Side-chain swaps in a nanobody designed against an archaeal nucleotidyl transferase domain protein

The target is an archaeal protein containing a polymerase nucleotidyl transferase domain. Its site is a largely acidic helical face with small nonpolar residues along the middle, together with the loop that follows.

Target sequence: MIETARRRAEMVRRWREFVGMLAEAVRKVLGDADVYVFGSVVTGECVASSDVDVLVVSDRVPESMLERGALKVEIEDAAGLPVYHPFELHFVKPDEAMHYFKKIGRNILRV

Starting nanobody (VHH) sequence: QVQLVESGGGSVQAGGSLRLSCAASGTTSILKAMGWFRQAPGKEREGVAALHPKYLETYYADSVKGRFTVSLDNAKNTVYLQMNSLKPEDTALYYCAASDGYSLDEKDPRVRIYWGQGTQVTVSA

Structure prediction before any mutation:
């Protein structure tokens, strides 16, 4: 109970290390892909319960939202993430990424 | 070998709710993904919702997000689809699907997909 929340909070604090492992898993599964981090970890407003938002951009991202969900779980498993973790993966095609970047603005880091 | 049996379909007026059930039996421990598809007359079958038990994650088609909820009763090997705020456009034959991999795409050669026989949902204006 408290131990799982503590482990999650530790991953938020060490988010750079885990995002590195996620980026490696992404490239293994999708090949050519761009990976970005955005949200409160980038703005410095994050707390222990925050999510770490990760944007994955690739031509190989499937069109179906259900299959994007399948991809998310596959990558989480490949990265060795525990069941309870703070990383929220978002998958978009390059043409969708432009609209995404407009909504996020400048608070985004490339991995 | 996995068998899926859907139930809970029926007729309802727009704005109403229905709850579909899909009971899984057989070697259900191999299943990594479960979900719901639907096929309206004259249209291709489309994915509605998926659930991935390992990470307890759920995914929805944009057309149903916020209105439909997929959930799992692991003790009963039963997946549910709670359908709220139903619209005439939701009228379709609803199928339960399950996969021994992450994908529920029939065209993915890495997975075996099991299908139910379908349950009819009809939403009148």
């Amino acid at each position: 109970m408290i131990e799982t929340a503590r482990r999650r909070a530790e991953m938020v604090r060490r988010w750079r290390e885990f995002v590195g492992m996620l980026a490696e898993a992404v490239r293994k599964v999708l090949g050519d892909a761009d990976v970005y981090v955005f949200g409160s970890v980038v703005t410095g407003e994050c707390v222990a319960s925050s999510d770490v938002d990760v944007l994955v951009v690739s031509d190989r991202v499937p069109e179906s939202m259900l299959e994007r969900g399948a991809l998310k779980v596959e990558i989480e498993d490949a990265a060795g993430l525990p069941v309870y973790h703070p990383f929220e993966l978002h998958f978009v095609k390059p043409d969708e990424a432009m609209h995404y970047f407009k909504k996020i603005g400048r608070n985004i880091l490339r991995v | 070998q996995v068998q899926l049996v859907e139930s809970g379909g029926g007729s309802v007026q727009a704005g109403g709710s229905l709850r579909l059930s899909c009971a899984a039996s057989g070697t259900t421990s191999i299943l990594k993904a479960m979900g719901w598809f639907r096929q309206a007359p004259g249209k291709e079958r489309e994915g509605v919702a998926a659930l991935h038990p390992k990470y307890l994650e759920t995914y929805y088609a944009d057309s149903v997000k916020g209105r439909f909820t997929v959930s799992l009763d692991n003790a009963k090997n039963t997946v549910y689809l709670q359908m709220n705020s139903l619209k005439p456009e939701d009228t379709a034959l609803y199928y339960c699907a399950a996969s021994d991999g992450y994908s529920l795409d029939e065209k993915d050669p890495r997975v075996r997909i099991y299908w139910g026989q379908g349950t009819q949902v009809t939403v009148s204006a």

All structures here are predicted, and every binding outcome is computed from their interfaces rather than measured. Numbering is sequential along each chain and follows no antibody scheme.

On the target, Leu66, Gly69, Ala70 and Val73 form the nonpolar strip, bordered by Glu67, Lys72, Glu74, Glu76 and Asp77, while Leu81, Pro82, Val83 and His85 lie in the loop. The nanobody meets this surface with its second and third complementarity-determining regions, CDR2 and CDR3. Each round makes a swap in the parent sequence, meaning the best nanobody design so far.

Round 1 tests Tyr102Met in CDR3. The tyrosine rests against target Ala70, Val73, Glu74 and Asp77 and hydrogen-bonds to Asp77. The result is a large predicted loss. The variant has no reliable placement on the target, possibly because flexible methionine supplies neither a flat ring nor a hydrogen-bond donor.

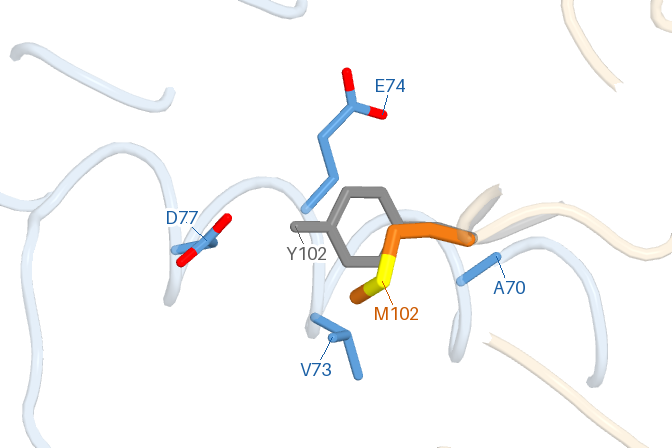
Tyr102Met overlaid on the parent pose, with the old side chain gray, the new one orange and target Ala70, Val73, Glu74 and Asp77 blue. The close-ups each come from a single predicted structure, whose polar contacts are dashed; only those that persist from model to model count as bonds in the text.

Round 2 replaces the same helix-facing ring with a smaller one, Tyr102His. Predicted affinity decreases sharply, and the binding geometry becomes uncertain. Histidine is aromatic and can donate a hydrogen bond, but it may be too short to reach target Asp77.

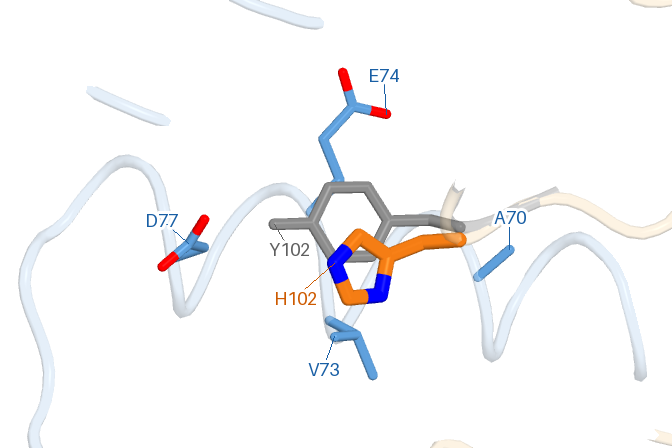
Tyr102His overlaid on the parent pose beside target Ala70, Val73, Glu74 and Asp77.

In round 3, Tyr102Arg puts a positive charge where the tyrosine meets target Glu74 and Asp77. This variant is expected to be a much weaker binder. No dependable complex emerges, which suggests that complementary charge cannot substitute for the fit of the ring.

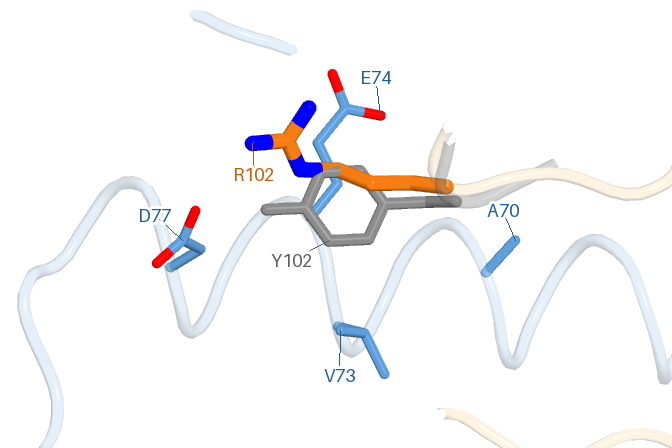
Tyr102Arg superimposed on the parent pose, with target Ala70, Val73, Glu74 and Asp77.

Round 4 makes Arg110His in CDR3, at a residue that forms a salt bridge with target Glu74. The modelled interaction gets far weaker, leaving no trustworthy contacts to inspect. Histidine is shorter than arginine and mostly uncharged at neutral pH, so it probably cannot sustain the bridge.

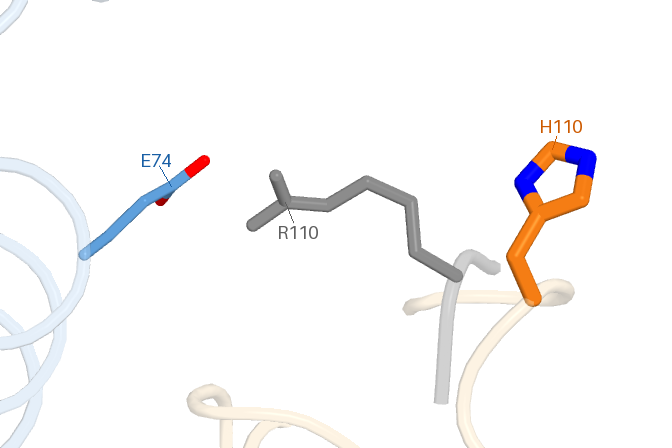
Arg110His overlaid on the parent pose near target Glu74.

Round 5 turns to CDR2 with Tyr59Leu, where the ring lies against target Gly69 and Lys72. The swap is predicted to be very damaging, and the nanobody's position is poorly defined. Glycine leaves the helix backbone exposed, and a flat ring plausibly covers that patch better than branched leucine does.

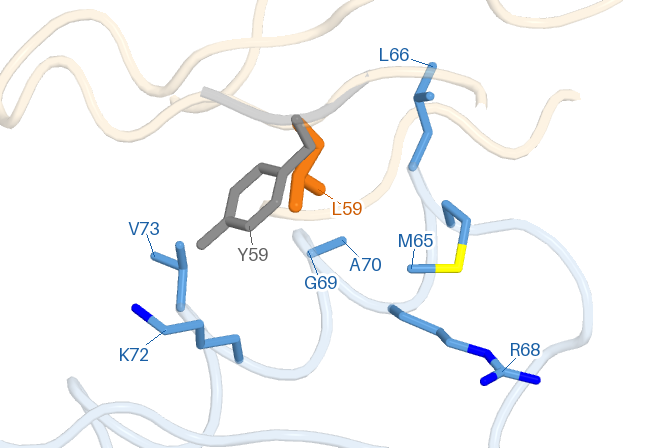
Tyr59Leu overlaid on the parent pose among target residues including Leu66, Gly69, Lys72 and Val73.

Round 6 introduces Asp105Gln in CDR3. The aspartate touches target Glu67 and hydrogen-bonds to it through the binder backbone, bringing two negative charges close together. A large predicted loss follows, with no well-defined complex. Removing the repulsion might have seemed helpful, but the aspartate may hold CDR3 in a shape that glutamine does not support.

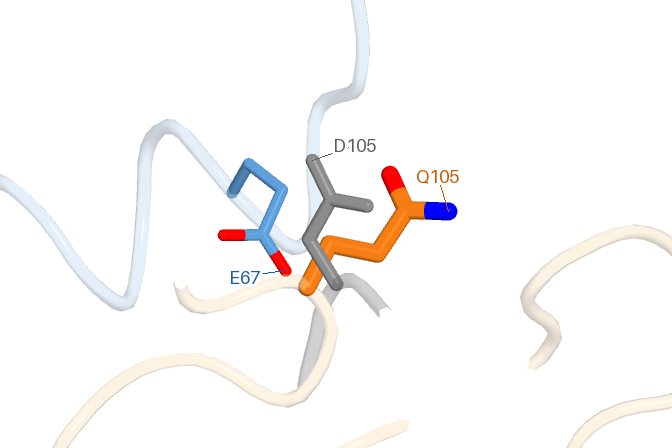
Asp105Gln superimposed on the parent pose beside target Glu67.

Round 7 tests Thr58Ile, at a CDR2 position with no consistent target contact. Predicted affinity increases, and the swap joins the parent sequence. Isoleucine makes no consistent contact either, so direct contacts do not explain the gain. An effect on the local conformation of CDR2 is one possibility.

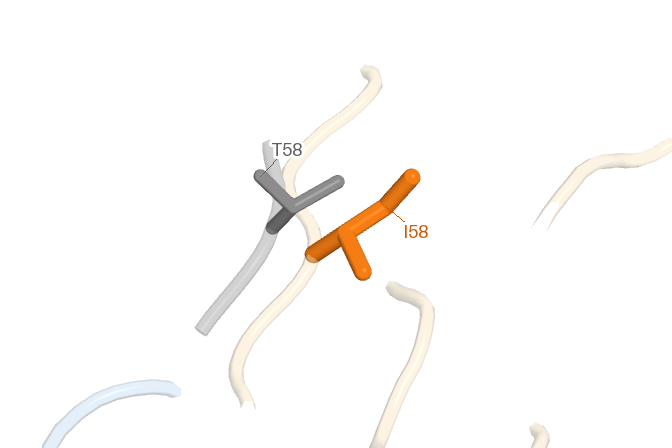
Thr58Ile, with no target residue near enough to be drawn.

In round 8 the swap is Leu104Tyr, at a CDR3 residue whose backbone hydrogen-bonds to target Glu67. The modelled interaction gets weaker than that of the Ile58 parent, and the variant cannot be placed reliably. Tyrosine has the same backbone groups, so the cost may come from its bulkier side chain disturbing the loop.

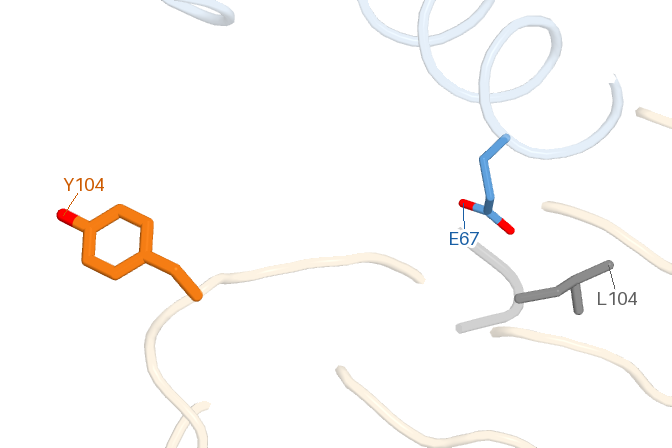
Leu104Tyr overlaid on the parent pose near target Glu67.

Round 9 applies Tyr59Leu with Ile58 now next door. In this parent the tyrosine contacts only Gly69 of the target. The variant is expected to be a weaker binder, and its orientation is again uncertain. The apparent preference for a ring over leucine thus holds in both backgrounds.

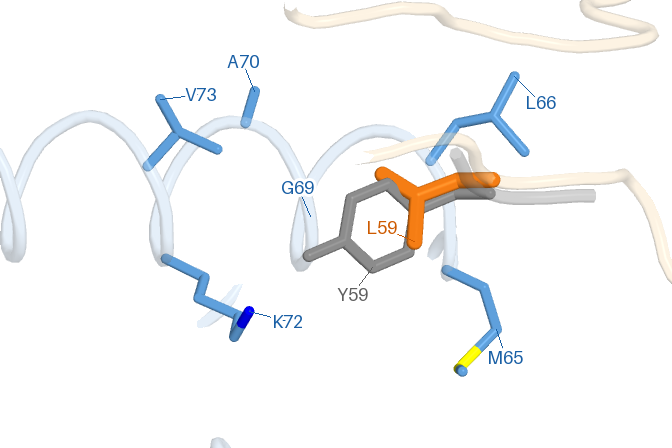
Tyr59Leu with target Met65, Leu66, Gly69, Ala70, Lys72 and Val73.

Round 10 tests Asp105Leu, in a parent whose aspartate only grazes target Glu67. Predicted affinity decreases steeply, and no convincing binding mode remains. So slight a contact does not account for the drop, which suggests a role for the aspartate within the nanobody that a nonpolar side chain cannot fill.

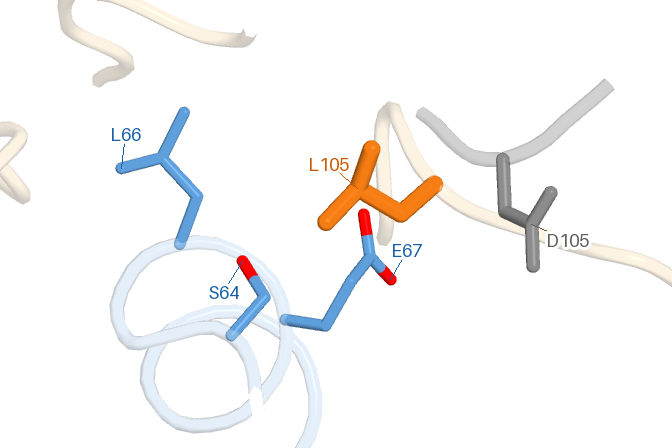
Asp105Leu overlaid on the parent pose, with target Ser64, Leu66 and Glu67.

In round 11, Asp105Ser puts a small polar residue at the same glancing contact with target Glu67. The swap is predicted to be severely damaging, with the arrangement of the complex unresolved. Small size and polarity appear insufficient, and the loop may need the carboxylate itself.

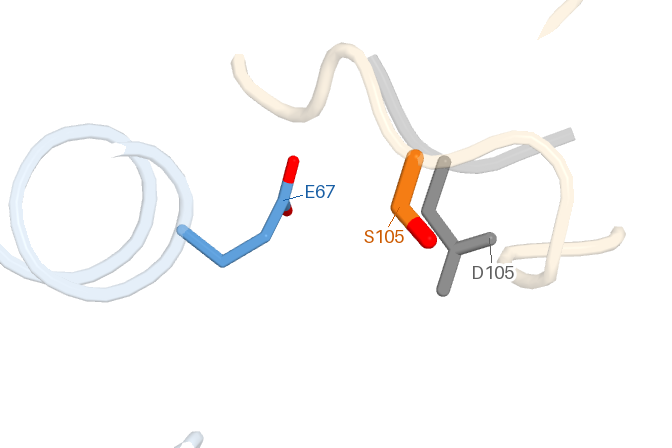
Asp105Ser superimposed on the parent pose next to target Glu67.

Round 12 makes Tyr102Phe, keeping the ring that lies on target Ala70, Val73, Glu74 and Asp77 while removing its hydroxyl. The outcome is a predicted loss. Phenylalanine still touches Val73, Glu74 and Asp77, but the Ala70 contact and the hydrogen bond to Asp77 disappear. Elsewhere, binder Lys54 and Tyr55 stop packing against target Asp77 and Leu81, respectively, and binder Leu104 loses its backbone bond to target Glu67. The ring seems to provide most of the packing, with the hydroxyl helping to seat the wider interface.

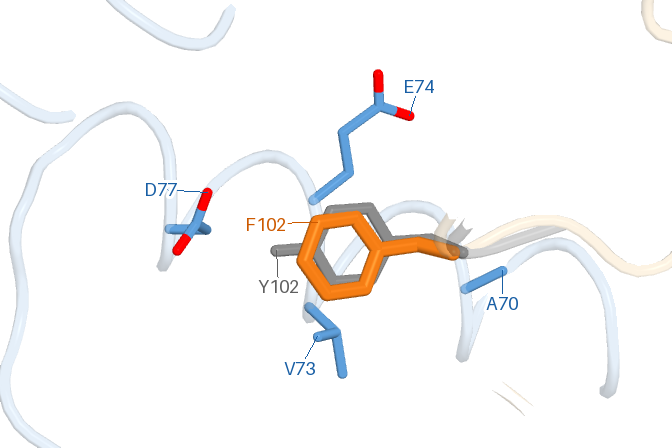
Tyr102Phe with target Ala70, Val73, Glu74 and Asp77.

Round 13 makes Tyr55Arg in CDR2. This tyrosine contacts target Val73, Glu76, Asp77, Leu81, Val83 and His85 and hydrogen-bonds to the backbone of Glu76 and Leu81. The outcome is a large predicted gain, and Arg55 is carried forward with Ile58. The arginine lies against target Val73 and Glu76, forms salt bridges with Glu76 and Asp77, and hydrogen-bonds to the backbone of Leu81 and Pro82. Binder Lys54 gives up its packing and salt bridge with target Asp77, while binder Asp105 regains its packing and backbone bond with target Glu67. Carboxylates and backbone carbonyls cluster at this end of the helix, which probably suits a positive group with several hydrogen-bond donors better than it suits tyrosine.

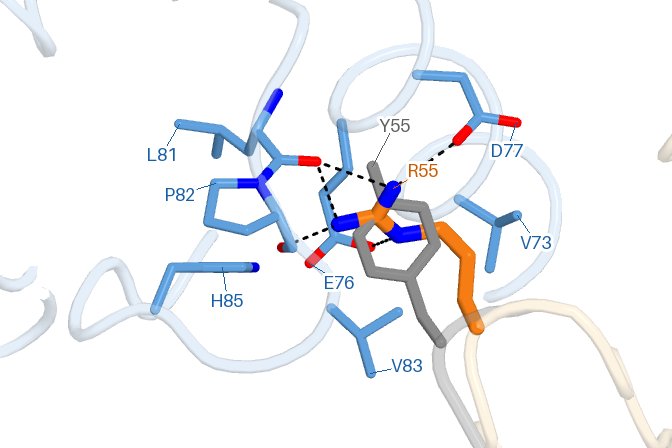
Tyr55Arg with target Val73, Glu76, Asp77, Leu81, Pro82, Val83 and His85.

Round 14 tests Tyr102Glu, where the tyrosine still covers target Ala70, Val73, Glu74 and Asp77 and hydrogen-bonds to Asp77. The modelled interaction gets much weaker, and no credible placement is found. Besides lacking the ring, glutamate is likely to be repelled by the two target acids.

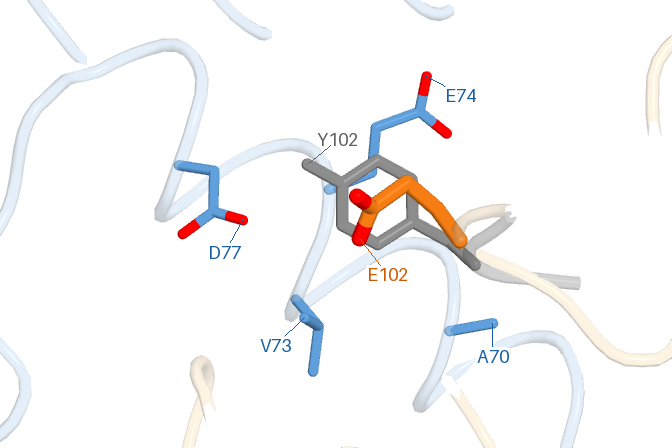
Tyr102Glu overlaid on the parent pose beside target Ala70, Val73, Glu74 and Asp77.

Round 15 introduces Ile30Ser in CDR1, where the isoleucine has no persistent contact with the target. The swap is predicted to be advantageous and enters the parent sequence. Serine also lacks a persistent contact, leaving the gain unexplained at the interface, although a small polar residue may suit this loop better.

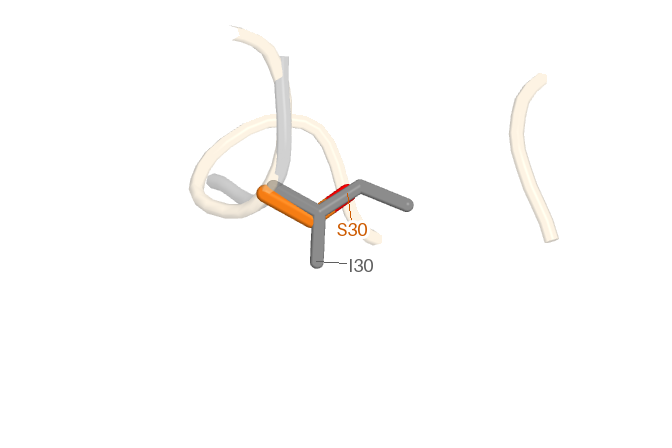
Ile30Ser, with no target residue within drawing distance.

Round 16 tests Asp105Pro. In this parent the aspartate sits against target Glu67 despite their like charges, and its backbone hydrogen-bonds to that residue. Predicted affinity decreases greatly, and the bound geometry is uncertain. Proline has no backbone NH to donate and restricts loop shape. Since glutamine, leucine and serine keep that NH and also bring large predicted losses, removal of the aspartate side chain is the likelier common cause.

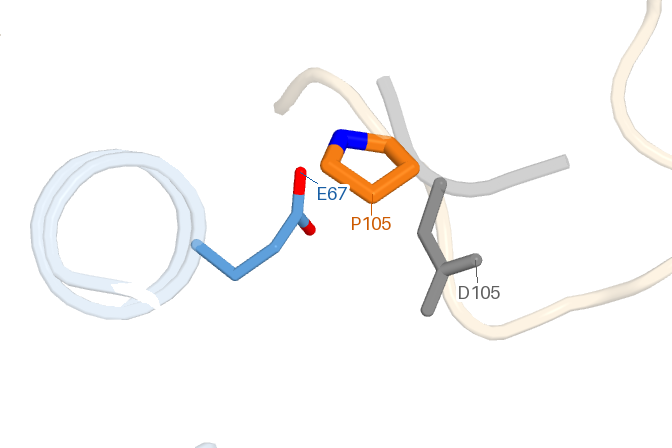
Asp105Pro superimposed on the parent pose near target Glu67.

The best design overall carries Ile30Ser, Tyr55Arg and Thr58Ile. Its interface is predicted with confidence, and it is expected to be a much stronger binder than the starting nanobody.

Final sequence: QVQLVESGGGSVQAGGSLRLSCAASGTTSSLKAMGWFRQAPGKEREGVAALHPKRLEIYYADSVKGRFTVSLDNAKNTVYLQMNSLKPEDTALYYCAASDGYSLDEKDPRVRIYWGQGTQVTVSA

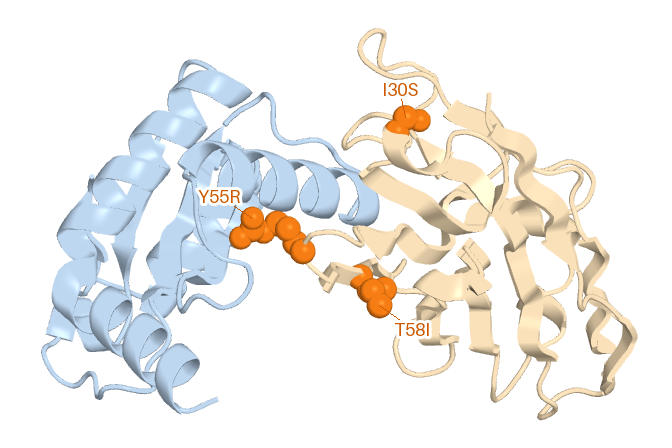
The whole final complex, with the target pale blue, the nanobody pale orange and the side chains changed from the start as orange spheres.

Against this target, the predictions favor a binder that covers the nonpolar strip with rings and meets the surrounding acids with positive charges and hydrogen-bond donors. In CDR2, the clearest preference is for arginine at position 55, reaching target Glu76, Asp77 and the loop backbone, while tyrosine is favored over leucine at 59, against target Gly69. In CDR3, they favor Tyr102, with its ring on the helix and its hydroxyl at target Asp77, and Arg110 opposite target Glu74. Binder Ser103, Leu104 and Asp105 hold target Glu67, largely through backbone hydrogen bonds. Binder Ala50 on target Leu66, His52 on target Ala70 and Val73, and Glu57 paired with target Lys72 complete the interface, though these three positions and Ser103 are untested.

The predictions also favor binder Ser30 and Ile58, although neither has a lasting target contact. They disfavor replacing Tyr102, even with phenylalanine or arginine, shortening Arg110 to histidine, and enlarging Leu104 to tyrosine. They also argue against removing binder Asp105 to relieve its apparent charge clash, since every replacement tried there brings a large predicted loss.